# Tuning a minibinder, side chain by side chain

The target is Polymerase beta nucleotidyltransferase domain-containing protein.

Target sequence: MEEIFLTKERIKILKAIIFKESAVSVNAIANHLEISKGLVSKYLNILTKRGIAKIVNGKFTITNSAFVKGIKILLNLDSIKTSIFKKYAFVKSAGLYGSCARGGNNEESDVDLWVRVSGVTEDKMASLSSMLSKKIKSVKVLFLTDEKIEKLKKEDALFYYSLAFGSIIIYGDKQDVQL

Starting binder: SDTFEEYIKLLVQIVVLKEEAEERGNYEKAFEFQQLLNQLIQKIRQADDDDVEAILEEFRKKVQEIIEKYQ

Predicted starting complex, target first:
Amino acid sequence: MEEIFLTKERIKILKAIIFKESAVSVNAIANHLEISKGLVSKYLNILTKRGIAKIVNGKFTITNSAFVKGIKILLNLDSIKTSIFKKYAFVKSAGLYGSCARGGNNEESDVDLWVRVSGVTEDKMASLSSMLSKKIKSVKVLFLTDEKIEKLKKEDALFYYSLAFGSIIIYGDKQDVQL
Amino acid sequence: SDTFEEYIKLLVQIVVLKEEAEERGNYEKAFEFQQLLNQLIQKIRQADDDDVEAILEEFRKKVQEIIEKYQ
């Protein structure tokens, strides 16, 4: 695994391919990232040897495996810098849900976040939502108050369960993270 | 061996066990695995590199405890 994540260039190559649904060539990746074809080719062969990728007609595709799901989850978490939440006293906790939390996302997937809040105005929530959109491509933010959580439990239990049981907690103290 | 690879393997194991529990309708077991996943991720993110292997061993035991609890 160190050979997969050893360099910044290898991480860039990994991010360029792992969320793709289609096959990609060495040349396409090398030209896009401005990285040598030799380095890209060597790395994609390492991914193939590890079962992360496979070769189909001279191009590379990502395998649909539990191991790839795990890599995606870690990359998704790394892409979310939680320091932004510390600047907003009304934020109690936050979680990643949906396909990004399951490692099933692709390059067109939304990044689904819930943010638990208290004692906050619409203007301040809009400011946080705007800031998150600048930091996280394709983010969708669901603000949760205690009242909204209780309403979801009663009126949309399946969605409530998807948040409560399907989320990866990214911010908050123990008393604030259980929905 | 590669400590990061062992972290990925454990994370994947927990995700798979959670999904299997959900498919069988054992939502209590699935919830326990989800909580364990959250704890592992937070603990690894706060850990020094030297502590990671000890954390992984701790959580492998917790995985086994959950498995045995619901036998």

Every structure and outcome here comes from a structure prediction model, and none has been tested experimentally.

## 1. What does Val15→Phe do?

Val15, in the binder's first helix, only grazes the target's Ile73.

Prediction: The change is harmless, but the starting design stays the baseline. The ring lies against the target's Arg102 instead, apparently trading one contact for another.

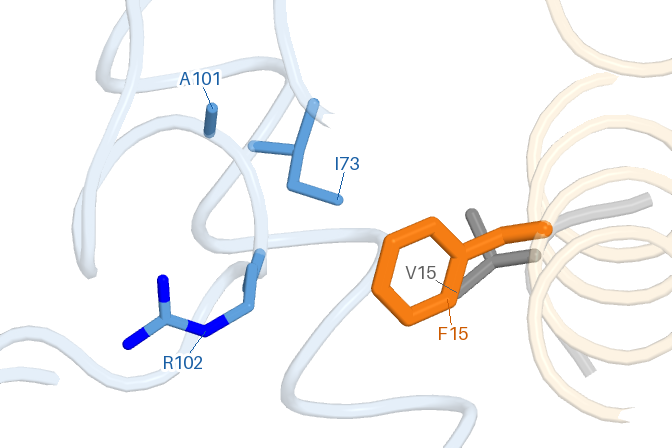
Val15→Phe near Ile73, Ala101 and Arg102, with the old side chain gray, the new one orange and target residues blue. Here and below, any dashes link polar atoms that lie close in one sampled model; only those that persist from model to model count as bonds in the text.

## 2. Does the hydroxyl of Phe31→Tyr matter?

Phe31, in the binder's second helix, rests against the target's Phe165.

Prediction: The variant ranks level with the baseline and is set aside. Tyrosine keeps the ring contact, so its hydroxyl seems to add little. Elsewhere, binder Glu5 loses its hydrogen bond to the backbone of the target's Met1.

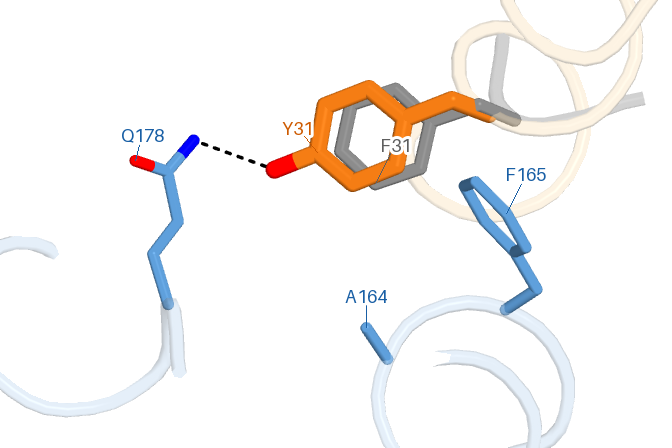
Phe31→Tyr beside the target's Ala164, Phe165 and Gln178.

## 3. What happens with Phe4→Met and Glu5→Asp?

Early in the first helix, Phe4 touches the target's Met1 and Phe5. Glu5 touches Met1 too, hydrogen-bonds to its backbone and forms a salt bridge with the target's Arg50.

Prediction: Together the changes are harmless, and neither is kept. Met4 just brushes the target's Leu74, while the shorter Asp5 still touches Met1 but loses the polar bonds. Those interactions appear dispensable here.

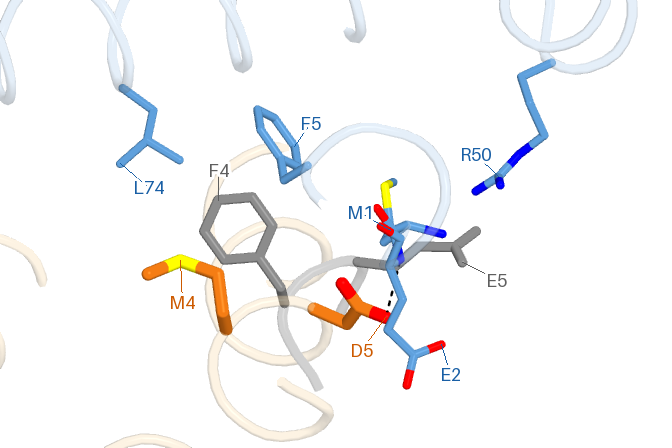
Phe4→Met and Glu5→Asp with the target's Met1, Phe5, Arg50 and Leu74.

## 4. How does Glu19→Met fare?

Glu19, in the first helix, forms a salt bridge with the target's Lys69.

Prediction: This variant ranks lower and is dropped. It cannot be placed reliably on the target, so its contacts are unknown. Losing the charge pair is a plausible cause.

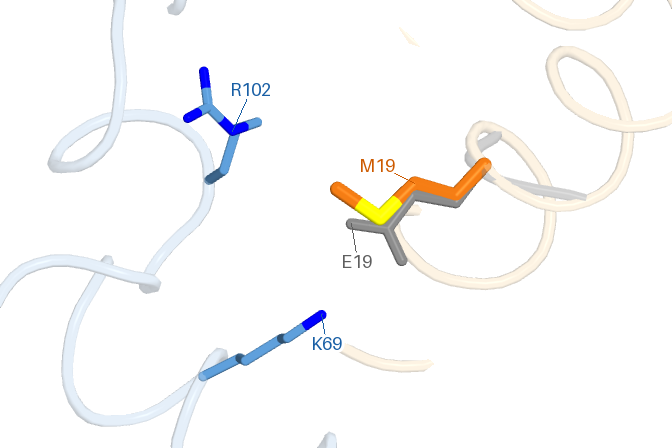
Glu19→Met, laid onto the earlier design's pose, near the target's Lys69 and Arg102.

## 5. What comes of Gln34→His?

From the second helix, Gln34 lies against the target's Phe165 and Gly166 and hydrogen-bonds to the backbone of Ser167.

Prediction: The change is helpful, and His34 joins the baseline. It hydrogen-bonds to the target backbone at Ala164, Phe165 and Ser167 while nestling against Phe165, Gly166 and Ser167. A flat ring with polar nitrogens probably suits this stretch of exposed backbone.

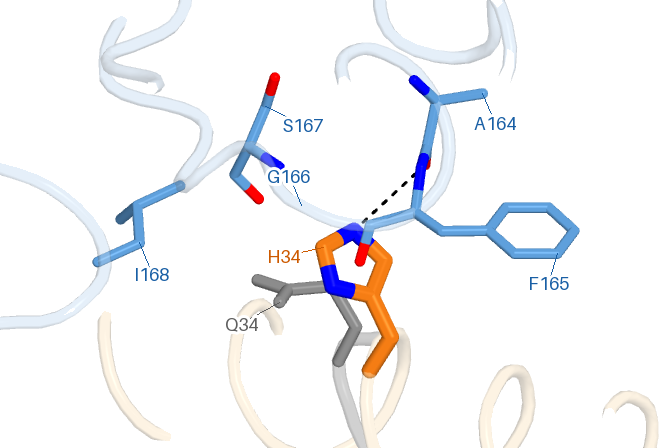
Gln34→His alongside target residues Ala164 to Ile168.

## 6. What about Val15→Leu?

The binder's Val15 still makes only glancing contact with the target's Ile73.

Prediction: Leucine ranks higher and is carried forward. It sits firmly against Ile73, although binder Asn38 stops packing against the target's Ile169. An extra carbon likely closes the gap, whereas the bulkier phenylalanine ends up at the target's Arg102.

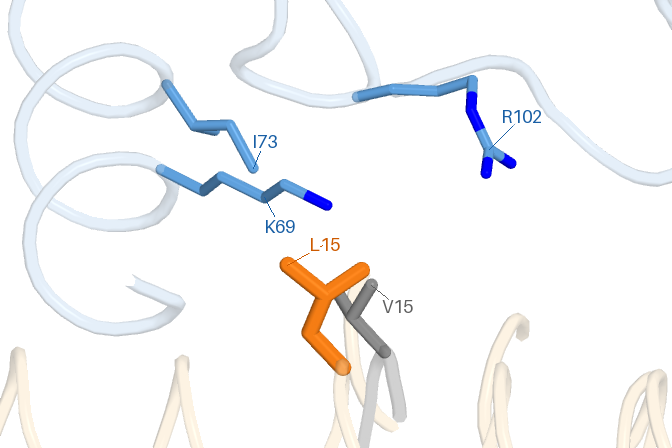
Val15→Leu with the target's Lys69, Ile73 and Arg102.

## 7. What does reversing a charge with Arg45→Glu do?

Arg45, in the second helix, lightly brushes the target's Leu77, Ile80, Thr82 and Ile170.

Prediction: The reversal is harmful, so arginine stays. Glu45 finds no lasting partner, binder Val12 loses contact with the target's Phe67, and binder Gln42 loses its hydrogen bond to the target's Ile169. Arginine's reach or charge may help seat the whole binder.

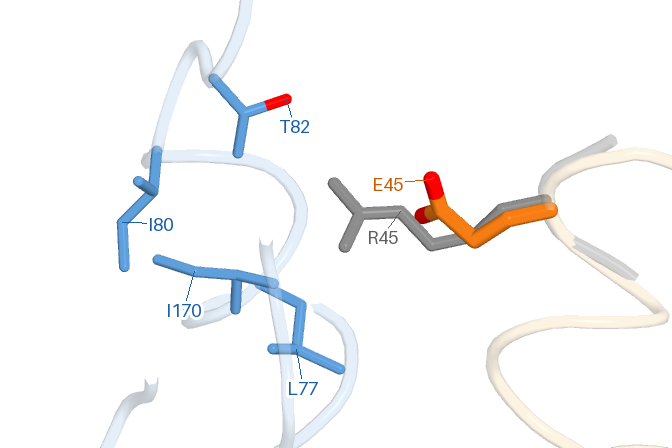
Arg45→Glu near the target's Leu77, Ile80, Thr82 and Ile170.

## 8. Does Glu22→Leu make a difference?

Glu22, in the first helix, has no consistent partner on the target.

Prediction: The ranking holds steady, and the baseline stands. Leucine also fails to engage the target, which probably explains why, though binder Asn38 regains its packing with the target's Ile169.

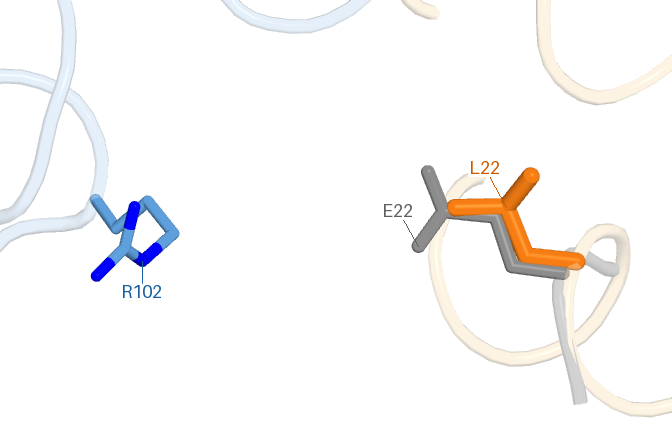
Glu22→Leu with the target's Arg102.

## 9. How does His34→Leu compare?

In the baseline, His34 touches target residues Phe165 to Ser167 and hydrogen-bonds to the backbone of Phe165 and Ser167.

Prediction: Leucine ranks lower, and histidine remains. Leu34 keeps only the Phe165 contact, and renewed packing between binder Asn38 and the target's Ile169 does not compensate. Unlike glutamine or histidine, its side chain cannot hydrogen-bond, the likely source of the loss.

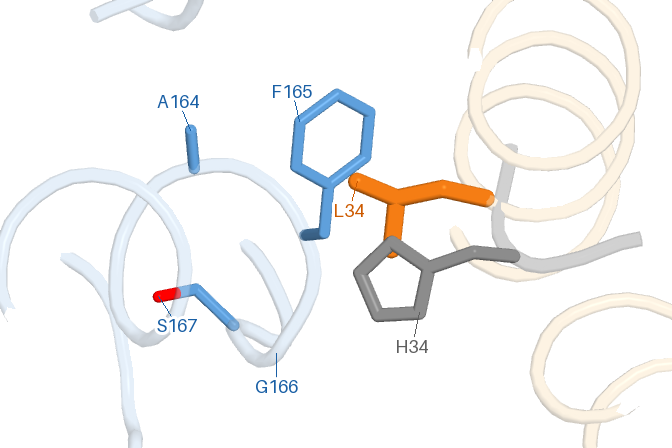
His34→Leu beside target residues Ala164 to Ser167.

## 10. What is the effect of Ile8→Val?

Ile8, in the first helix, sits among the target's hydrophobic Phe5, Phe67, Ile71 and Leu74.

Prediction: The trim is harmless but is not adopted. Val8 touches the target's Phe67, Gly70 and Ile71, and binder Asn38 again leans on the target's Ile169. The patch seems to accept either branched side chain.

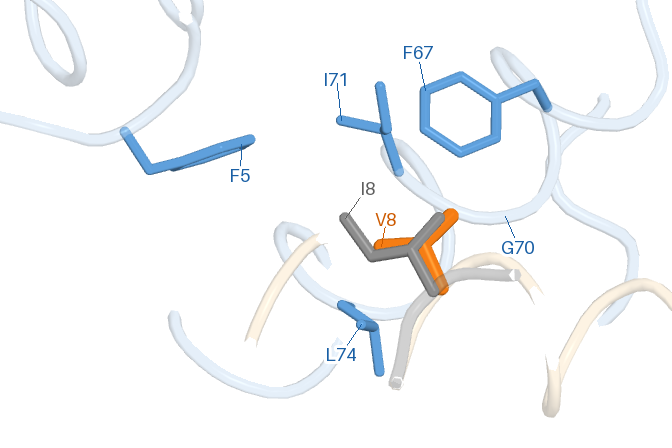
Ile8→Val among the target's Phe5, Phe67, Gly70, Ile71 and Leu74.

## 11. And Val12→Ala?

One helical turn along, Val12 contacts the target's Ala66 and Phe67.

Prediction: This variant ranks higher and becomes the baseline. Ala12 touches only Ala66, while binder Glu5 and Lys9 now reach Phe67. Less bulk may let the first helix settle more snugly.

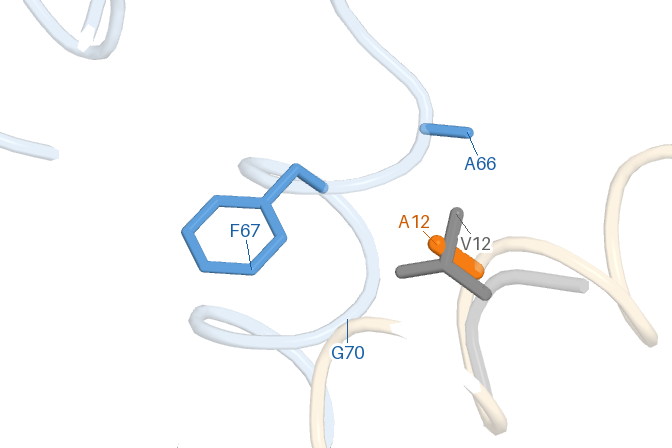
Val12→Ala facing the target's Ala66, Phe67 and Gly70.

## 12. What does Tyr27→Leu change?

Tyr27, in the second helix, makes no persistent contact with the target.

Prediction: The change is neutral and is left behind. Leu27 makes no lasting contact either, as expected for a position outside the interface.

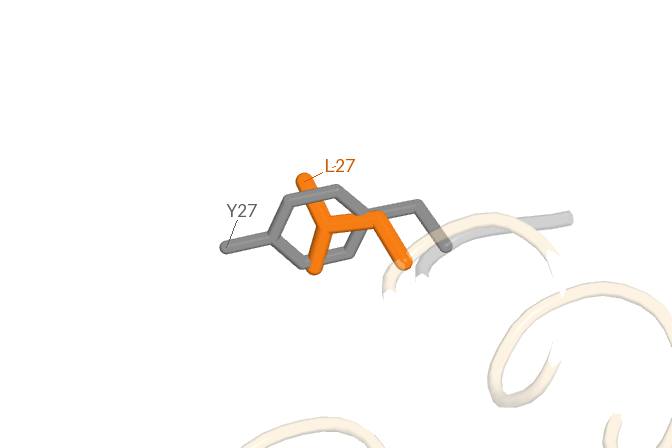
Tyr27→Leu, with no target residue near enough to draw.

## 13. How do Ala12→Phe and Val16→Phe fare together?

In the first helix, Ala12 rests on the target's Ala66, which Val16 only skims.

Prediction: The pair ranks far lower and is discarded. Both rings contact Ala66, and binder Lys9 loses the target's Phe67. Added bulk may prop the helix away, consistent with alanine outranking valine at position 12, but neither change can be blamed individually.

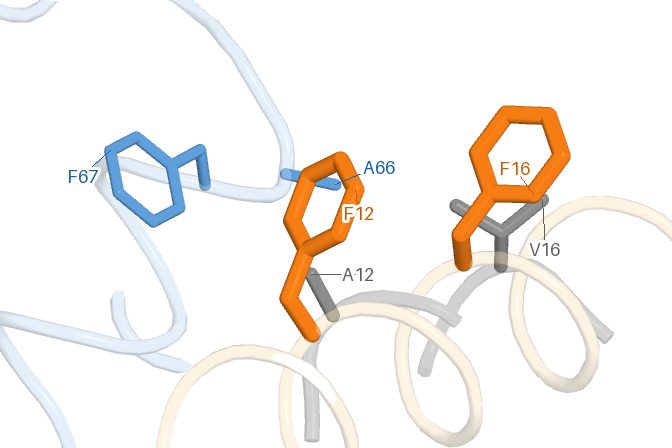
Ala12→Phe and Val16→Phe by the target's Ala66 and Phe67.

## 14. What follows from Phe31→Leu and Val52→Ile?

Binder Phe31 leans on the target's Phe165, while Val52, in the third helix, has no stable target partner.

Prediction: The combination is harmless, leaving the baseline as it is. Leu31 still meets Phe165 and Ile52 remains unengaged, so the interface probably changes little.

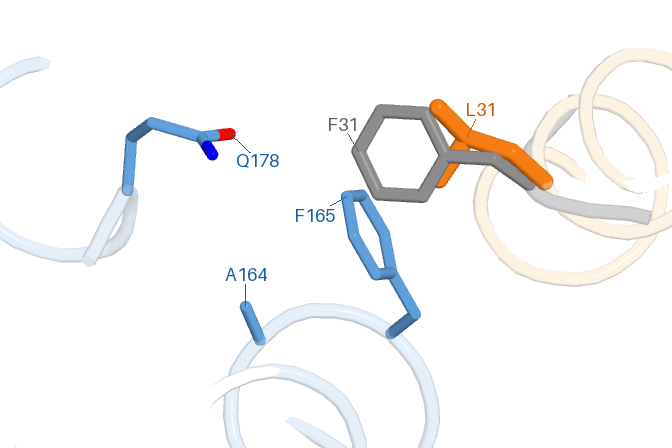
Phe31→Leu near the target's Ala164, Phe165 and Gln178.

## 15. What about Gln42→Arg with Glu53→Pro?

Gln42, in the second helix, hydrogen-bonds to the backbone of the target's Ile169. Glu53, in the third, has no regular contact with the target.

Prediction: The pair is helpful, and both enter the baseline. The longer Arg42 bonds instead to the backbone of Gly172, in a target loop, while Pro53 stays out of the interface. The new bond may contribute, but proline could also alter the binder's own helix, and no variant separates them.

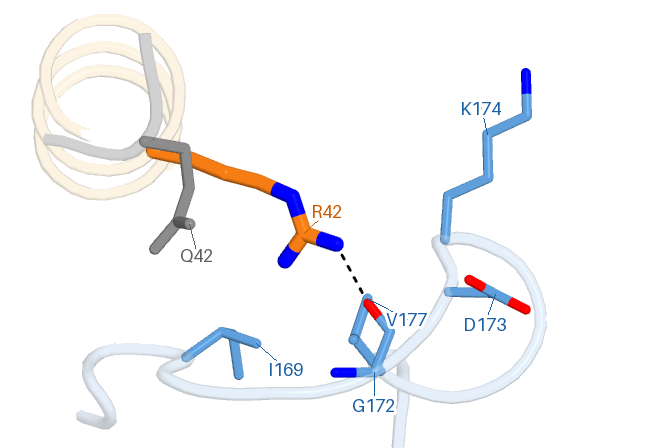
Gln42→Arg with the target's Ile169, Gly172, Asp173, Lys174 and Val177.

## 16. What does Phe31→Leu do alone?

The baseline's Phe31 still lies against the target's Phe165.

Prediction: The variant ranks alongside the baseline, which keeps phenylalanine. Leu31 preserves the contact, though binder Leu15 loses one with the target's Lys69. Hydrophobic packing without a ring seems sufficient here.

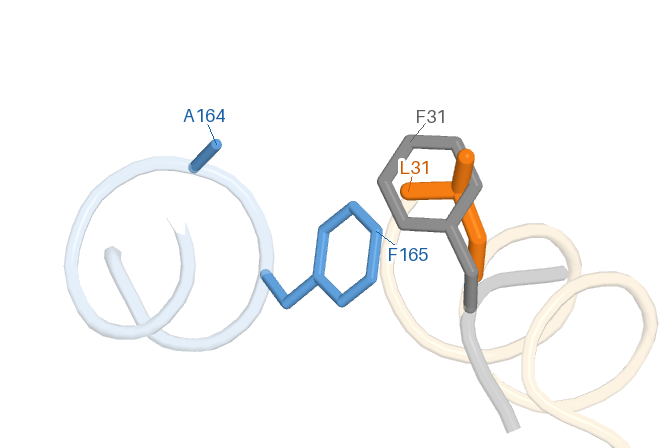
Phe31→Leu beside the target's Ala164 and Phe165.

## 17. Does removing a charge with Lys9→Gln matter?

Lys9, in the first helix, lies against the target's Phe67.

Prediction: The swap is harmless and is not retained. Gln9 keeps the contact, suggesting that it depends on the side chain's carbons more than its charge.

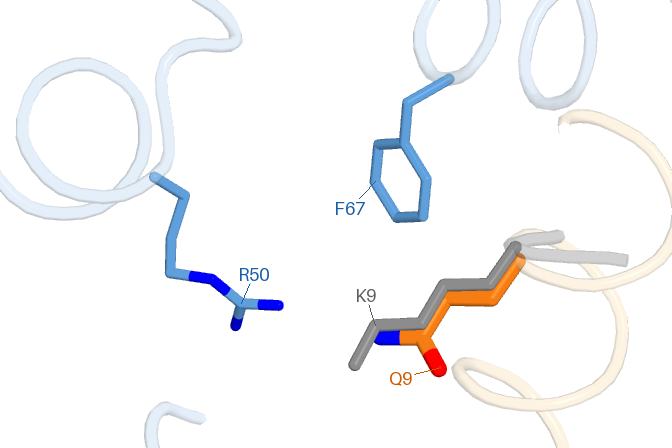
Lys9→Gln near the target's Arg50 and Phe67.

## What does this target want from a binder?

The best design combines Val12→Ala, Val15→Leu, Gln34→His, Gln42→Arg and Glu53→Pro. It ranks far higher than the start, and its interface is predicted with confidence.

Final binder: SDTFEEYIKLLAQILVLKEEAEERGNYEKAFEFHQLLNQLIRKIRQADDDDVPAILEEFRKKVQEIIEKYQ

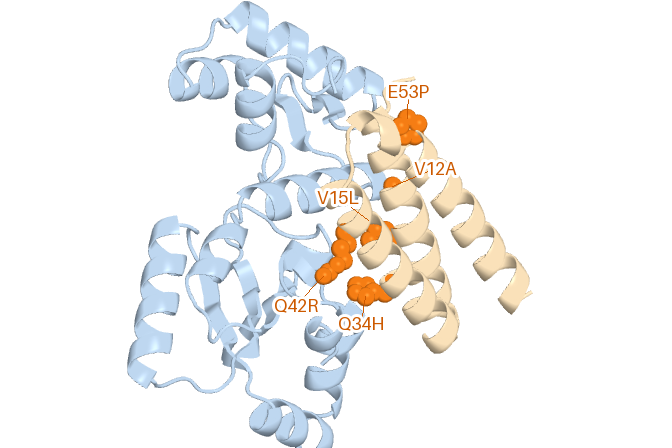
The final complex, with the target pale blue, the binder pale orange and side chains that differ from the start as orange spheres.

On the binder's first helix, the predictions favor a closely fitted hydrophobic face. Phe4, Tyr7, Ile8 and Leu11 cover the target's patch around Phe5, Phe67, Ile71 and Leu74, with binder Glu5 and Lys9 also touching Phe67. Position 12 does best with a small alanine opposite the target's Ala66, and position 15 with a leucine reaching Ile73.

On the second helix, they favor side chains that hydrogen-bond to the target's backbone: His34 to Phe165 and Ser167, Asn38 to Ser167 and Ile169, and Arg42, tested only with Pro53, to Gly172. Beside these, binder Ile41 meets the target's Leu77 and Ile168, and position 31 can cover Phe165 with phenylalanine, tyrosine or leucine.

The predictions disfavor paired bulky rings at binder positions 12 and 16, a nonpolar leucine at 34 and a negative glutamate at 45. They also argue against methionine at 19, although Glu19's salt bridge is not among the final design's contacts.